The starting design was a 65-residue minibinder that rested two helices against a mostly helical patch of its target, a TonB C-terminal domain-containing protein from a Flavobacteriales bacterium. Every structure and binding change described here was computed, and none was measured.

Target sequence: MRALITLSIALSTASALAQRPLLAGEQVVRDSVMAAITRDFAEGLWAEEMATGALKGSAMLEMVIDEKGRCESVRMVESDLSIAWKNVVKDQWFDRRFEFKLAKYHKEKITIELRFPPSGAGSQ

Starting design: SDEEISKTLGKLMKLKQYLLELRRQGEATPEVRQALAETSQAIKETLAKGLKMQAEQEAAEAAQQ

Predicted starting complex, target first:
Amino acid sequence: MRALITLSIALSTASALAQRPLLAGEQVVRDSVMAAITRDFAEGLWAEEMATGALKGSAMLEMVIDEKGRCESVRMVESDLSIAWKNVVKDQWFDRRFEFKLAKYHKEKITIELRFPPSGAGSQ
Amino acid sequence: SDEEISKTLGKLMKLKQYLLELRRQGEATPEVRQALAETSQAIKETLAKGLKMQAEQEAAEAAQQ
Repeated sequence: MRALITLSIALSTASALAQRPLLAGEQVVRDSVMAAITRDFAEGLWAEEMATGALKGSAMLEMVIDEKGRCESVRMVESDLSIAWKNVVKDQWFDRRFEFKLAKYHKEKITIELRFPPSGAGSQ
Repeated sequence: SDEEISKTLGKLMKLKQYLLELRRQGEATPEVRQALAETSQAIKETLAKGLKMQAEQEAAEAAQQ
């Protein structure tokens, strides 16, 4: 089961890179951004840092995504992370180009919550 | 300083994300694996330096009471 899920994620990612789909709507954009964040966790971006206990807590981020799918601004709305990690987590997303685009002259503002470590799959 | 630690850590985490992306795209070469290991080690060292500096400052402040 894990191998099938991992394979599906990899195939979807490859398709997104070859075709940058046009997304419309806050929820669809949020879902796409959350998929990228979930992949970061699954690929171990934060794994060692969480395992040592250095990265622990939560953060609420507000992102503005431009028409090219680039995160042009990030604001830390609320967080209990250490000062060093607040800056790192915020800066991780700044200027990151997601695998989609938006309509010309459109920007999407989304709010997401990150947890270190992530909550279980059944969390609301 | 705290700003220098955070800036260094941020650059290293961005590099780590890029290397993980290369690995995902099929570039899991020995060079990419080595770079990931070195980047992860540099992150650990940067964190340890920052925590040590903070702990020493807090201890000094507590000793002034």

On the binder's first helix, Leu9, Met13, Gln17 and Leu20 covered a hydrophobic stretch formed by the target's Leu45, Trp46, Trp85 and Val88. The binder's Lys16 and Arg24 made salt bridges with target Glu49 and Glu43, respectively. From the second helix, Ser40, Ile43 and Leu47 met target Glu48, Glu49 and Trp85.

The first trial put arginine in place of the binder's Gly10, which grazed target Val88, and tyrosine in place of Lys16, which paired with target Glu49 and both packed against and hydrogen-bonded to Leu45. Predicted binding was far weaker, and no reliable pose emerged. Losing the salt bridge or crowding the space beside the glycine could have been responsible, but the two replacements were not tested separately.

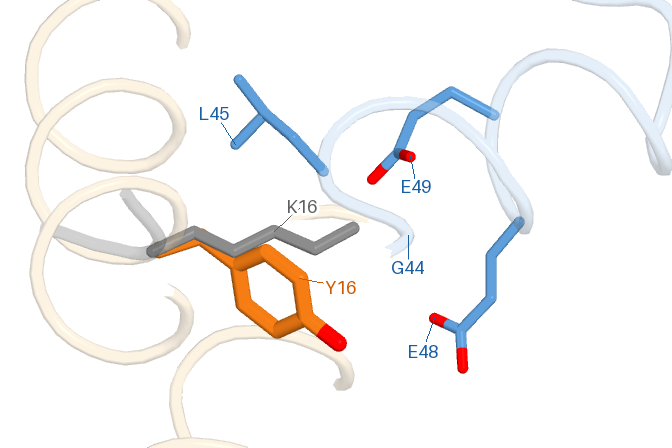
Tyrosine in place of Lys16, overlaid on the earlier pose near target Leu45, Glu48 and Glu49, with the old side chain gray, the new one orange and target residues blue. In every panel, a dashed line is a polar contact in that particular model; only those that persist from model to model count as bonds in the text.

Trial 2 placed lysine at the binder's Ser40, which hydrogen-bonded to target Glu48. The modelled interaction got stronger. The lysine lay against Glu48 and formed a salt bridge with it, so a longer, positive side chain probably suited this acidic spot. Although binder Arg23 lost its hydrogen bond to the backbone of target Glu43, this became the working design.

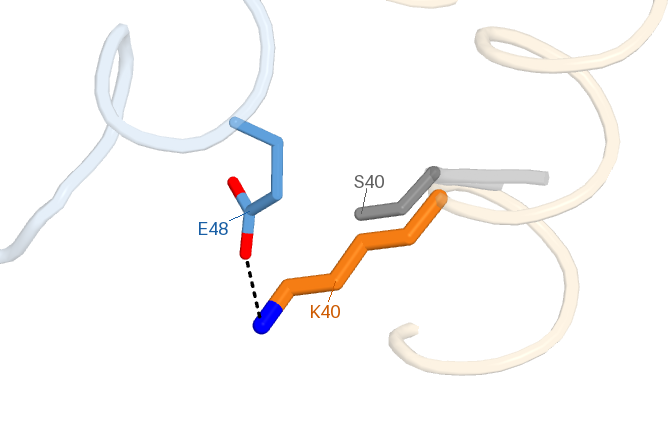
Lysine in place of Ser40, beside target Glu48.

Next came tryptophan in place of the binder's Met13, which nestled among target Leu45, Trp46, Glu49 and Val88. This was predicted to impair binding severely, and the complex had no dependable pose. A rigid double ring may not fit where a flexible chain did, so methionine stayed.

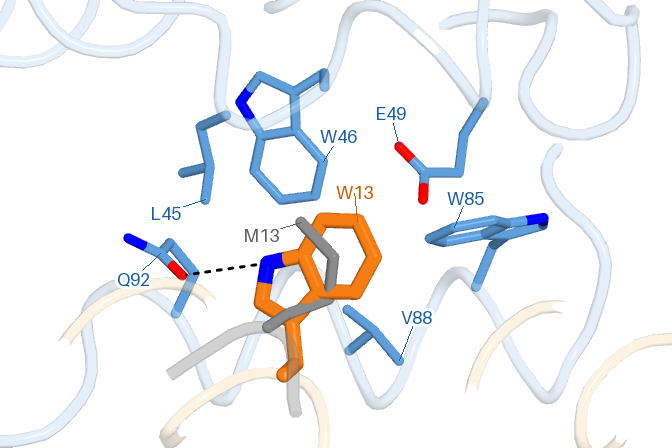
Tryptophan in place of Met13, among target Leu45, Trp46, Glu49 and Val88.

In trial 4, histidine took the place of the binder's new Lys40, the salt-bridge partner of target Glu48. Predicted binding was weaker, and lysine was kept. Histidine still touched Glu48 and hydrogen-bonded to it, but it is mostly uncharged at neutral pH. Together with the serine result, this suggested that charge mattered here.

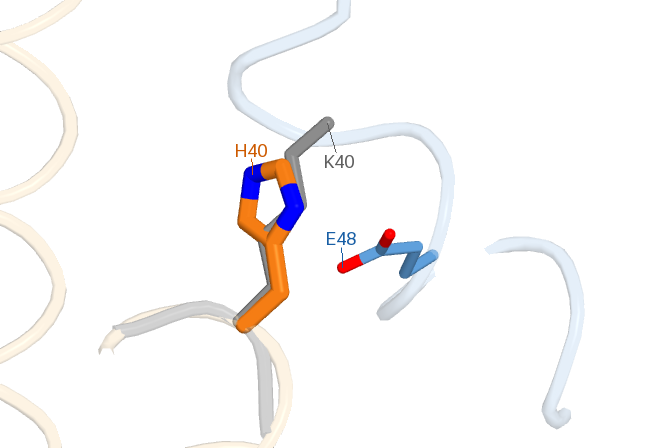
Histidine in place of Lys40, beside target Glu48.

Trial 5 tried valine in place of the binder's Gln17, which leaned on target Leu45. The modelled interaction got much weaker, with no trustworthy pose, and valine was dropped. It is shorter than glutamine, less comfortable in a helix and unable to make side-chain hydrogen bonds, any of which might have mattered.

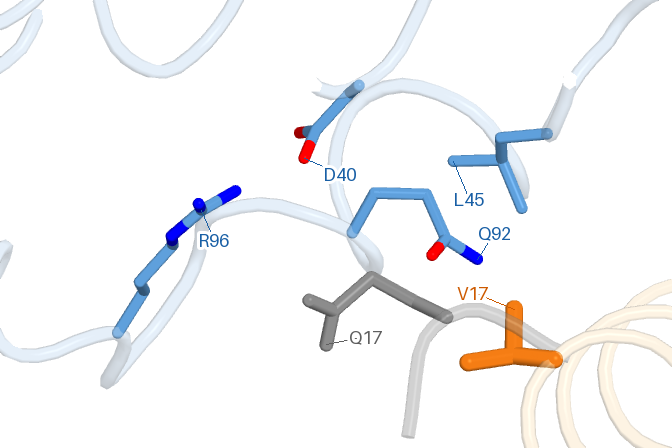
Valine in place of Gln17, near target Leu45, Gln92 and Arg96.

Trial 6 put arginine in place of the binder's Met13, still seated against target Leu45, Trp46, Glu49 and Val88. The replacement was predicted to improve binding and entered the working design. Arginine kept the packing on Leu45 and Trp46, formed a salt bridge with Glu49, and hydrogen-bonded to target Gln92 and the Leu45 backbone. Its long stem apparently stood in for methionine while its tip engaged the surrounding polar groups. Nearby, binder Lys16 gave up its own salt bridge to Glu49, and Gln17 left Leu45.

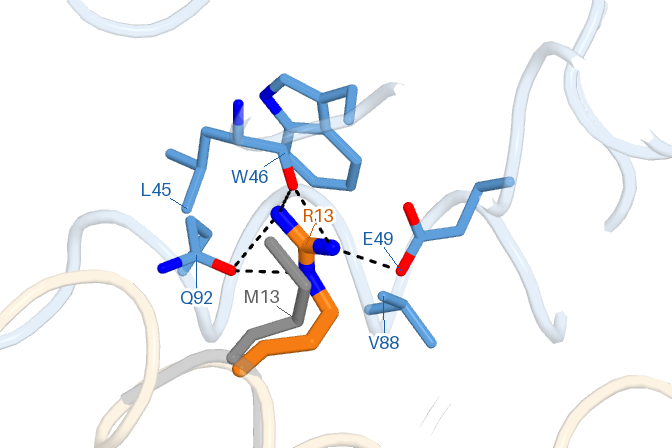
Arginine in place of Met13, among target Leu45, Trp46, Glu49 and Gln92.

The binder's Gln17 now rested against target Arg96, and trial 7 put asparagine in its place. Predicted binding was much weaker, without a credible pose. Asparagine offers the same amide on a chain one carbon shorter, so reach or helix preference may have counted.

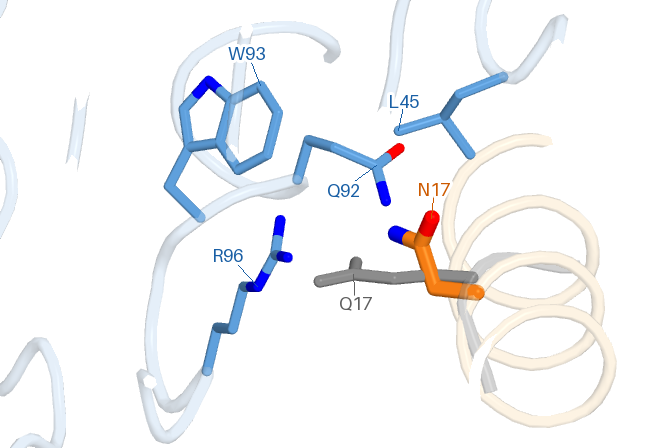
Asparagine in place of Gln17, overlaid on the earlier pose near target Leu45, Gln92 and Arg96.

Trial 8 tried arginine in place of the same Gln17, again starting from its contact with target Arg96. This too was predicted to impair binding greatly, and no pose could be trusted. Arginine has ample reach but would bring positive charge toward Arg96. The position seemed to need both glutamine's size and its neutrality, and glutamine remained.

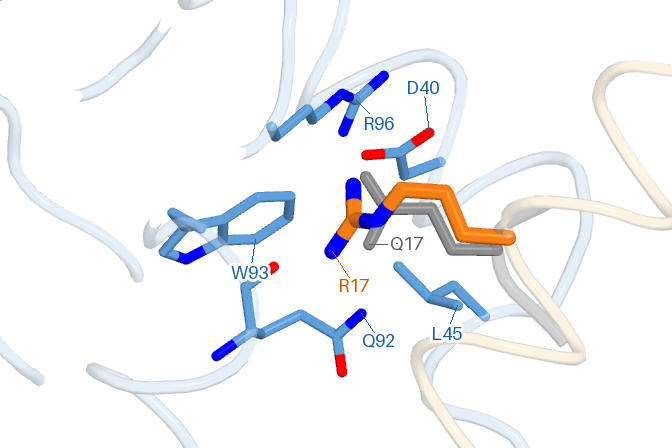
Arginine in place of Gln17, overlaid on the earlier pose near target Leu45, Gln92 and Arg96.

In trial 9, lysine took the place of the binder's Arg13, which linked target Leu45, Trp46, Glu49 and Gln92. The modelled interaction became far weaker. The binder adopted a different pose, with the lysine near a like charge, target Lys90. Positive charge alone was evidently not enough, perhaps because lysine lacks arginine's flat tip, which can hydrogen-bond in several directions. Arginine stayed.

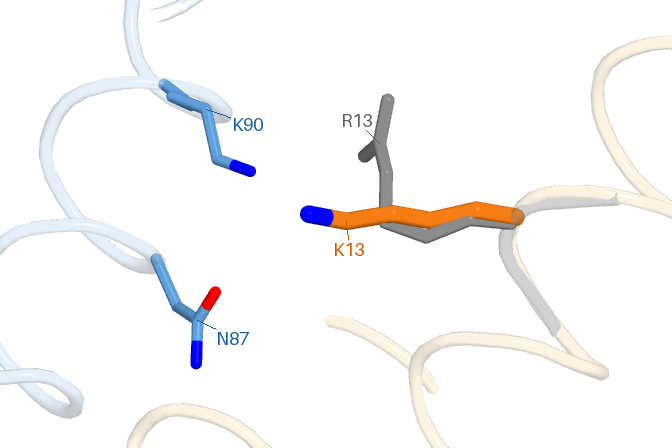
Lysine in place of Arg13, near target Asn87 and Lys90.

Trial 10 put phenylalanine in place of the binder's Leu47, which lay against target Glu48, Glu49 and Trp85. Predicted binding was far weaker, and the placement of the binder was uncertain. The ring may have been too bulky for this space, and it was not kept.

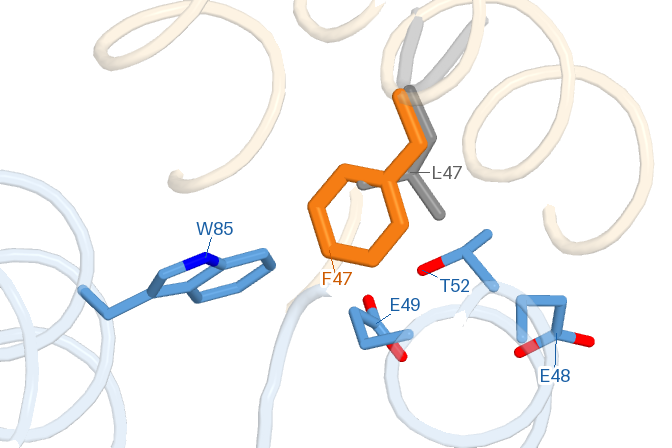
Phenylalanine in place of Leu47, overlaid on the earlier pose near target Glu48, Glu49 and Trp85.

Trial 11 introduced isoleucine in place of the binder's Glu21, by then in a salt bridge with target Arg96. The modelled interaction weakened sharply, leaving no reliable pose. Trading a charge partner for a hydrocarbon beside an arginine was a plausible cause, and glutamate was retained.

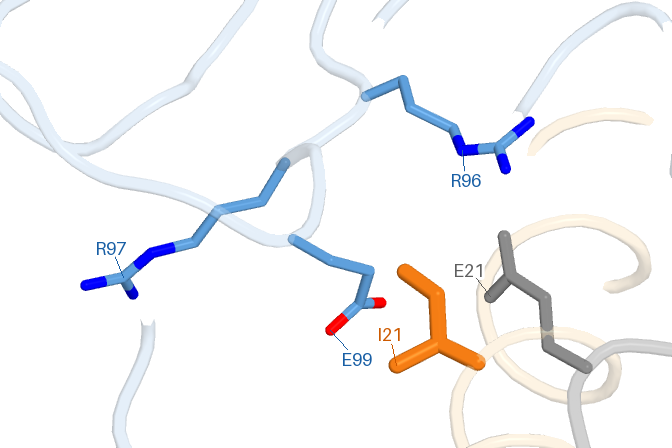
Isoleucine in place of Glu21, near target Arg96, Arg97 and Glu99.

Trial 12 combined isoleucine in place of the binder's Leu9 with asparagine in place of Arg24. The leucine touched target Trp85 and Val88, while the arginine bridged to target Glu43 and Glu99 and lay against the like-charged Arg39. The pair was predicted to impair binding badly and was discarded. In a different pose, the new residues only brushed target Asn87 and Arg70, respectively. Either altered packing or lost salt bridges could have dislodged the binder.

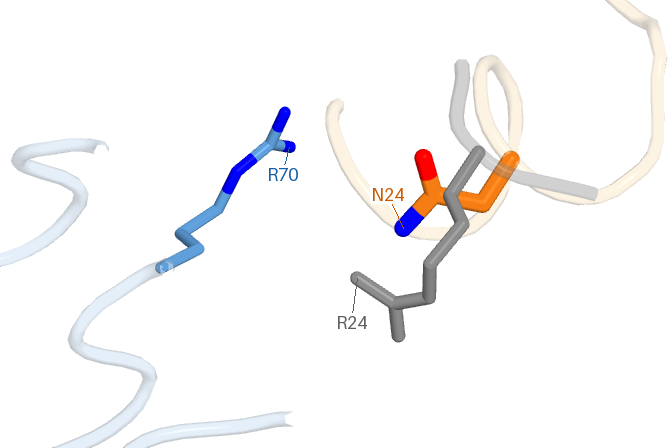
Asparagine in place of Arg24, near target Arg70.

Trial 13 tried methionine in place of the binder's Ala42, which had no lasting contact with the target. Predicted binding was essentially unchanged, so alanine stayed. Methionine found no steady partner either, which probably explained the indifference, although binder Arg24 lost its salt bridge to target Glu99.

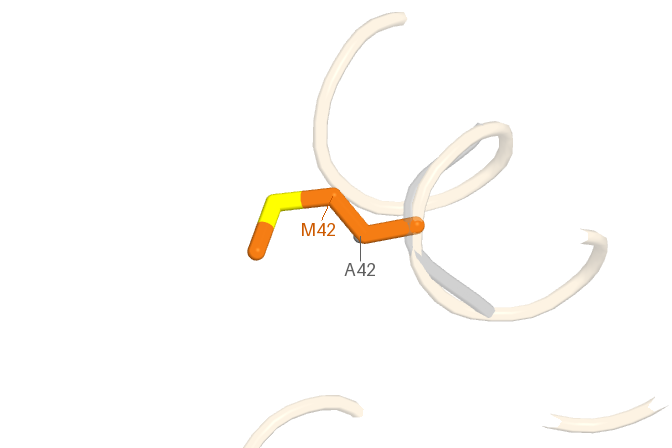
Methionine in place of Ala42, with no target residue close enough to draw.

Trial 14 put glutamine in place of the binder's Leu19, which made no regular target contact, and tyrosine in place of Arg24, the partner of target Glu43 and Glu99. Predicted binding was much weaker, and neither was kept. The binder sat differently, with neither new residue holding on to the target. Losing Arg24's charge was again a suspect, but a polar residue at position 19 might also have unsettled the binder's own fold.

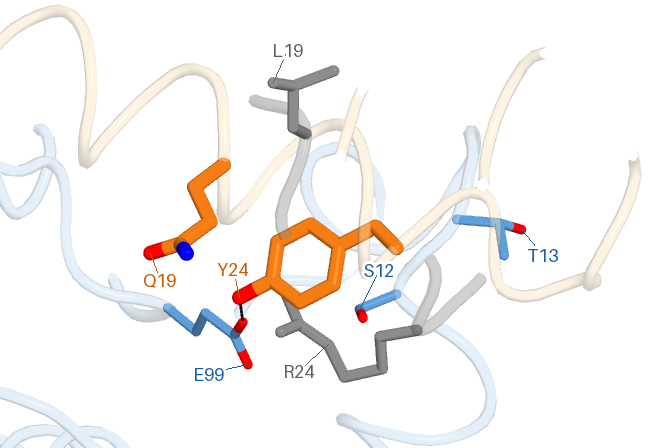
Tyrosine in place of Arg24 and glutamine in place of Leu19, with target Ser12, Thr13 and Glu99.

In trial 15, alanine took the place of the binder's Leu20, which packed against target Leu45. The modelled interaction got far weaker, and no convincing pose remained. A lone methyl group probably could not cover Leu45 as leucine had, and leucine stayed.

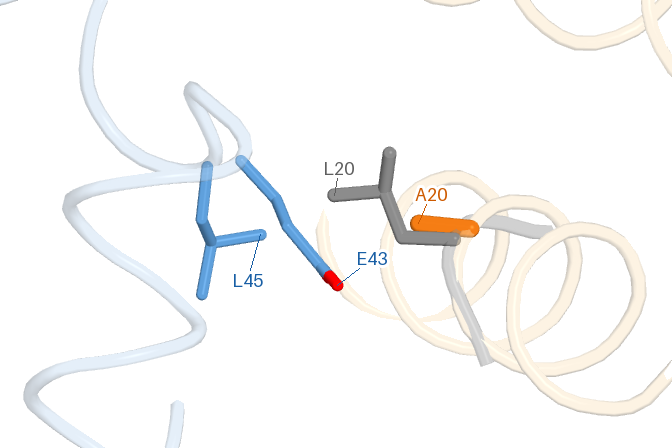
Alanine in place of Leu20, overlaid on the earlier pose near target Glu43 and Leu45.

Trial 16 tried tyrosine in place of the binder's Arg13, with its ties to target Leu45, Trp46, Glu49 and Gln92. It was predicted to impair binding heavily and was set aside. Tyrosine did pack against target Trp46, Glu49, Trp85 and Val88, and hydrogen-bonded to Glu49. However, the salt bridge was gone and the pose shifted, costing binder Leu9 its contact with Trp85 and Lys40 its packing on Glu48. The ring seemed to fit only at its neighbours' expense.

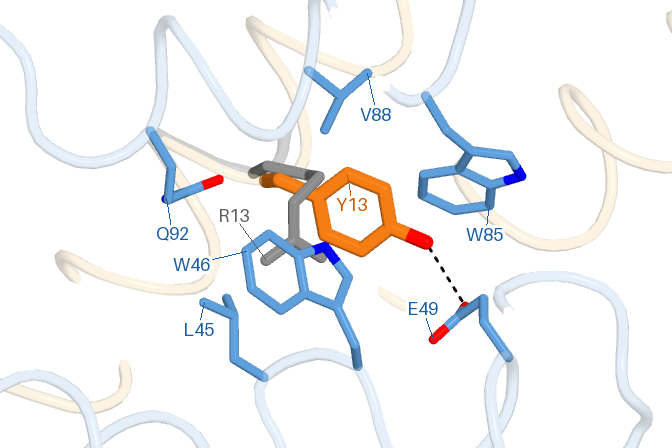
Tyrosine in place of Arg13, among target Trp46, Glu49, Trp85 and Val88.

Trial 17 paired arginine in place of the binder's Leu20, which sat on target Leu45, with glutamine in place of the noncontacting Ala42. Predicted binding was far weaker, with no dependable pose, and both were dropped. Given the earlier trials at these positions, losing the hydrophobic leucine was the likelier cause, though this trial could not isolate it.

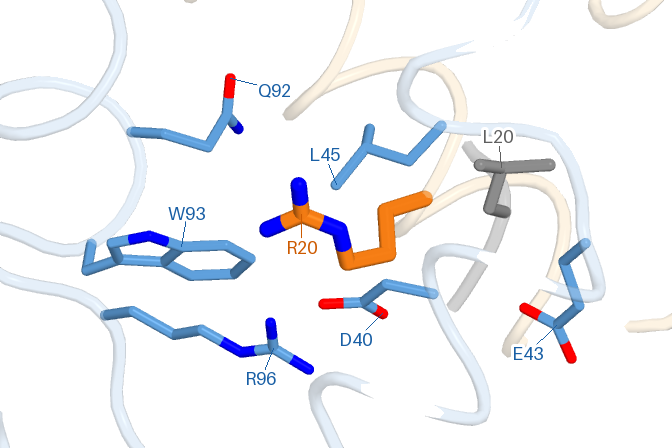
Arginine in place of Leu20, overlaid on the earlier pose near target Glu43, Leu45 and Arg96.

Trial 18 put asparagine in place of the binder's Gln25, which skimmed target Ala16 and Glu99, and isoleucine in place of Leu47, which met target Glu48, Glu49 and Trp85. The modelled interaction got stronger, and both joined the working design. Asparagine had no steady contact, while isoleucine kept Glu49 and Trp85 and reached target Thr52. As the pose shifted, binder Lys16 regained its salt bridge to Glu49 and Arg23 its hydrogen bond to the Glu43 backbone, though Arg13 lost some packing. Isoleucine's compact, branched shape may have helped the binder settle, but neither replacement could be credited alone.

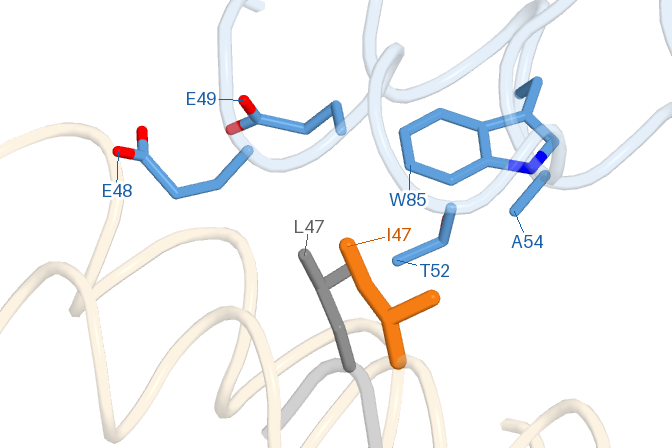
Isoleucine in place of Leu47, near target Glu49, Thr52 and Trp85.

That design was the best overall, carrying Arg13, Asn25, Lys40 and Ile47. Its predicted binding was far stronger than the starting design's, and its interface was modelled with confidence.

Final design: SDEEISKTLGKLRKLKQYLLELRRNGEATPEVRQALAETKQAIKETIAKGLKMQAEQEAAEAAQQ

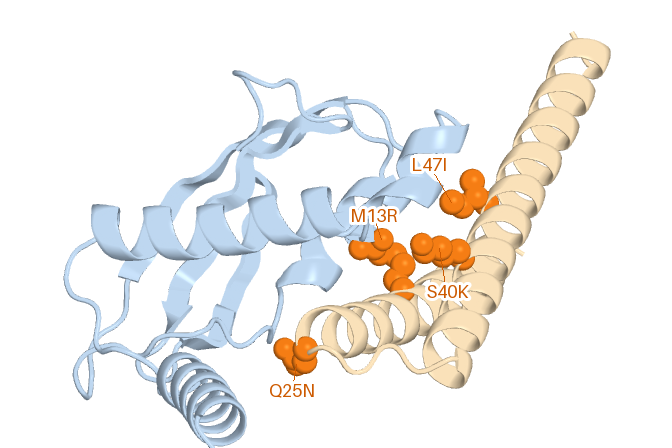
The final complex, with the target pale blue, the binder pale orange and the side chains that differ from the start as orange spheres.

Against this target, the predictions favored long, positive side chains facing its glutamates. Binder position 13 did best with arginine, which packed on target Trp46 while bonding to Glu49, Gln92 and the Leu45 backbone. Lysine was preferred at position 40, beside target Glu48, although in the final pose it only packed there and binder Lys16 bridged to both Glu48 and Glu49. Lys16 and Arg24, the partner of target Glu43, looked worth keeping, but were only ever replaced alongside another residue.

The predictions also favored medium-sized aliphatic side chains on the hydrophobic patches, with binder Leu20 on target Leu45, and Leu9 and Ile47 on target Trp85. Position 17 preferred glutamine, which ended up against target Leu45 and hydrogen-bonded to Gln92. They argued against aromatic rings at binder positions 13 and 47, lysine at 13, a shorter or positive residue at 17, shrinking Leu20, and isoleucine in place of Glu21, even though that glutamate's salt bridge was absent from the final pose.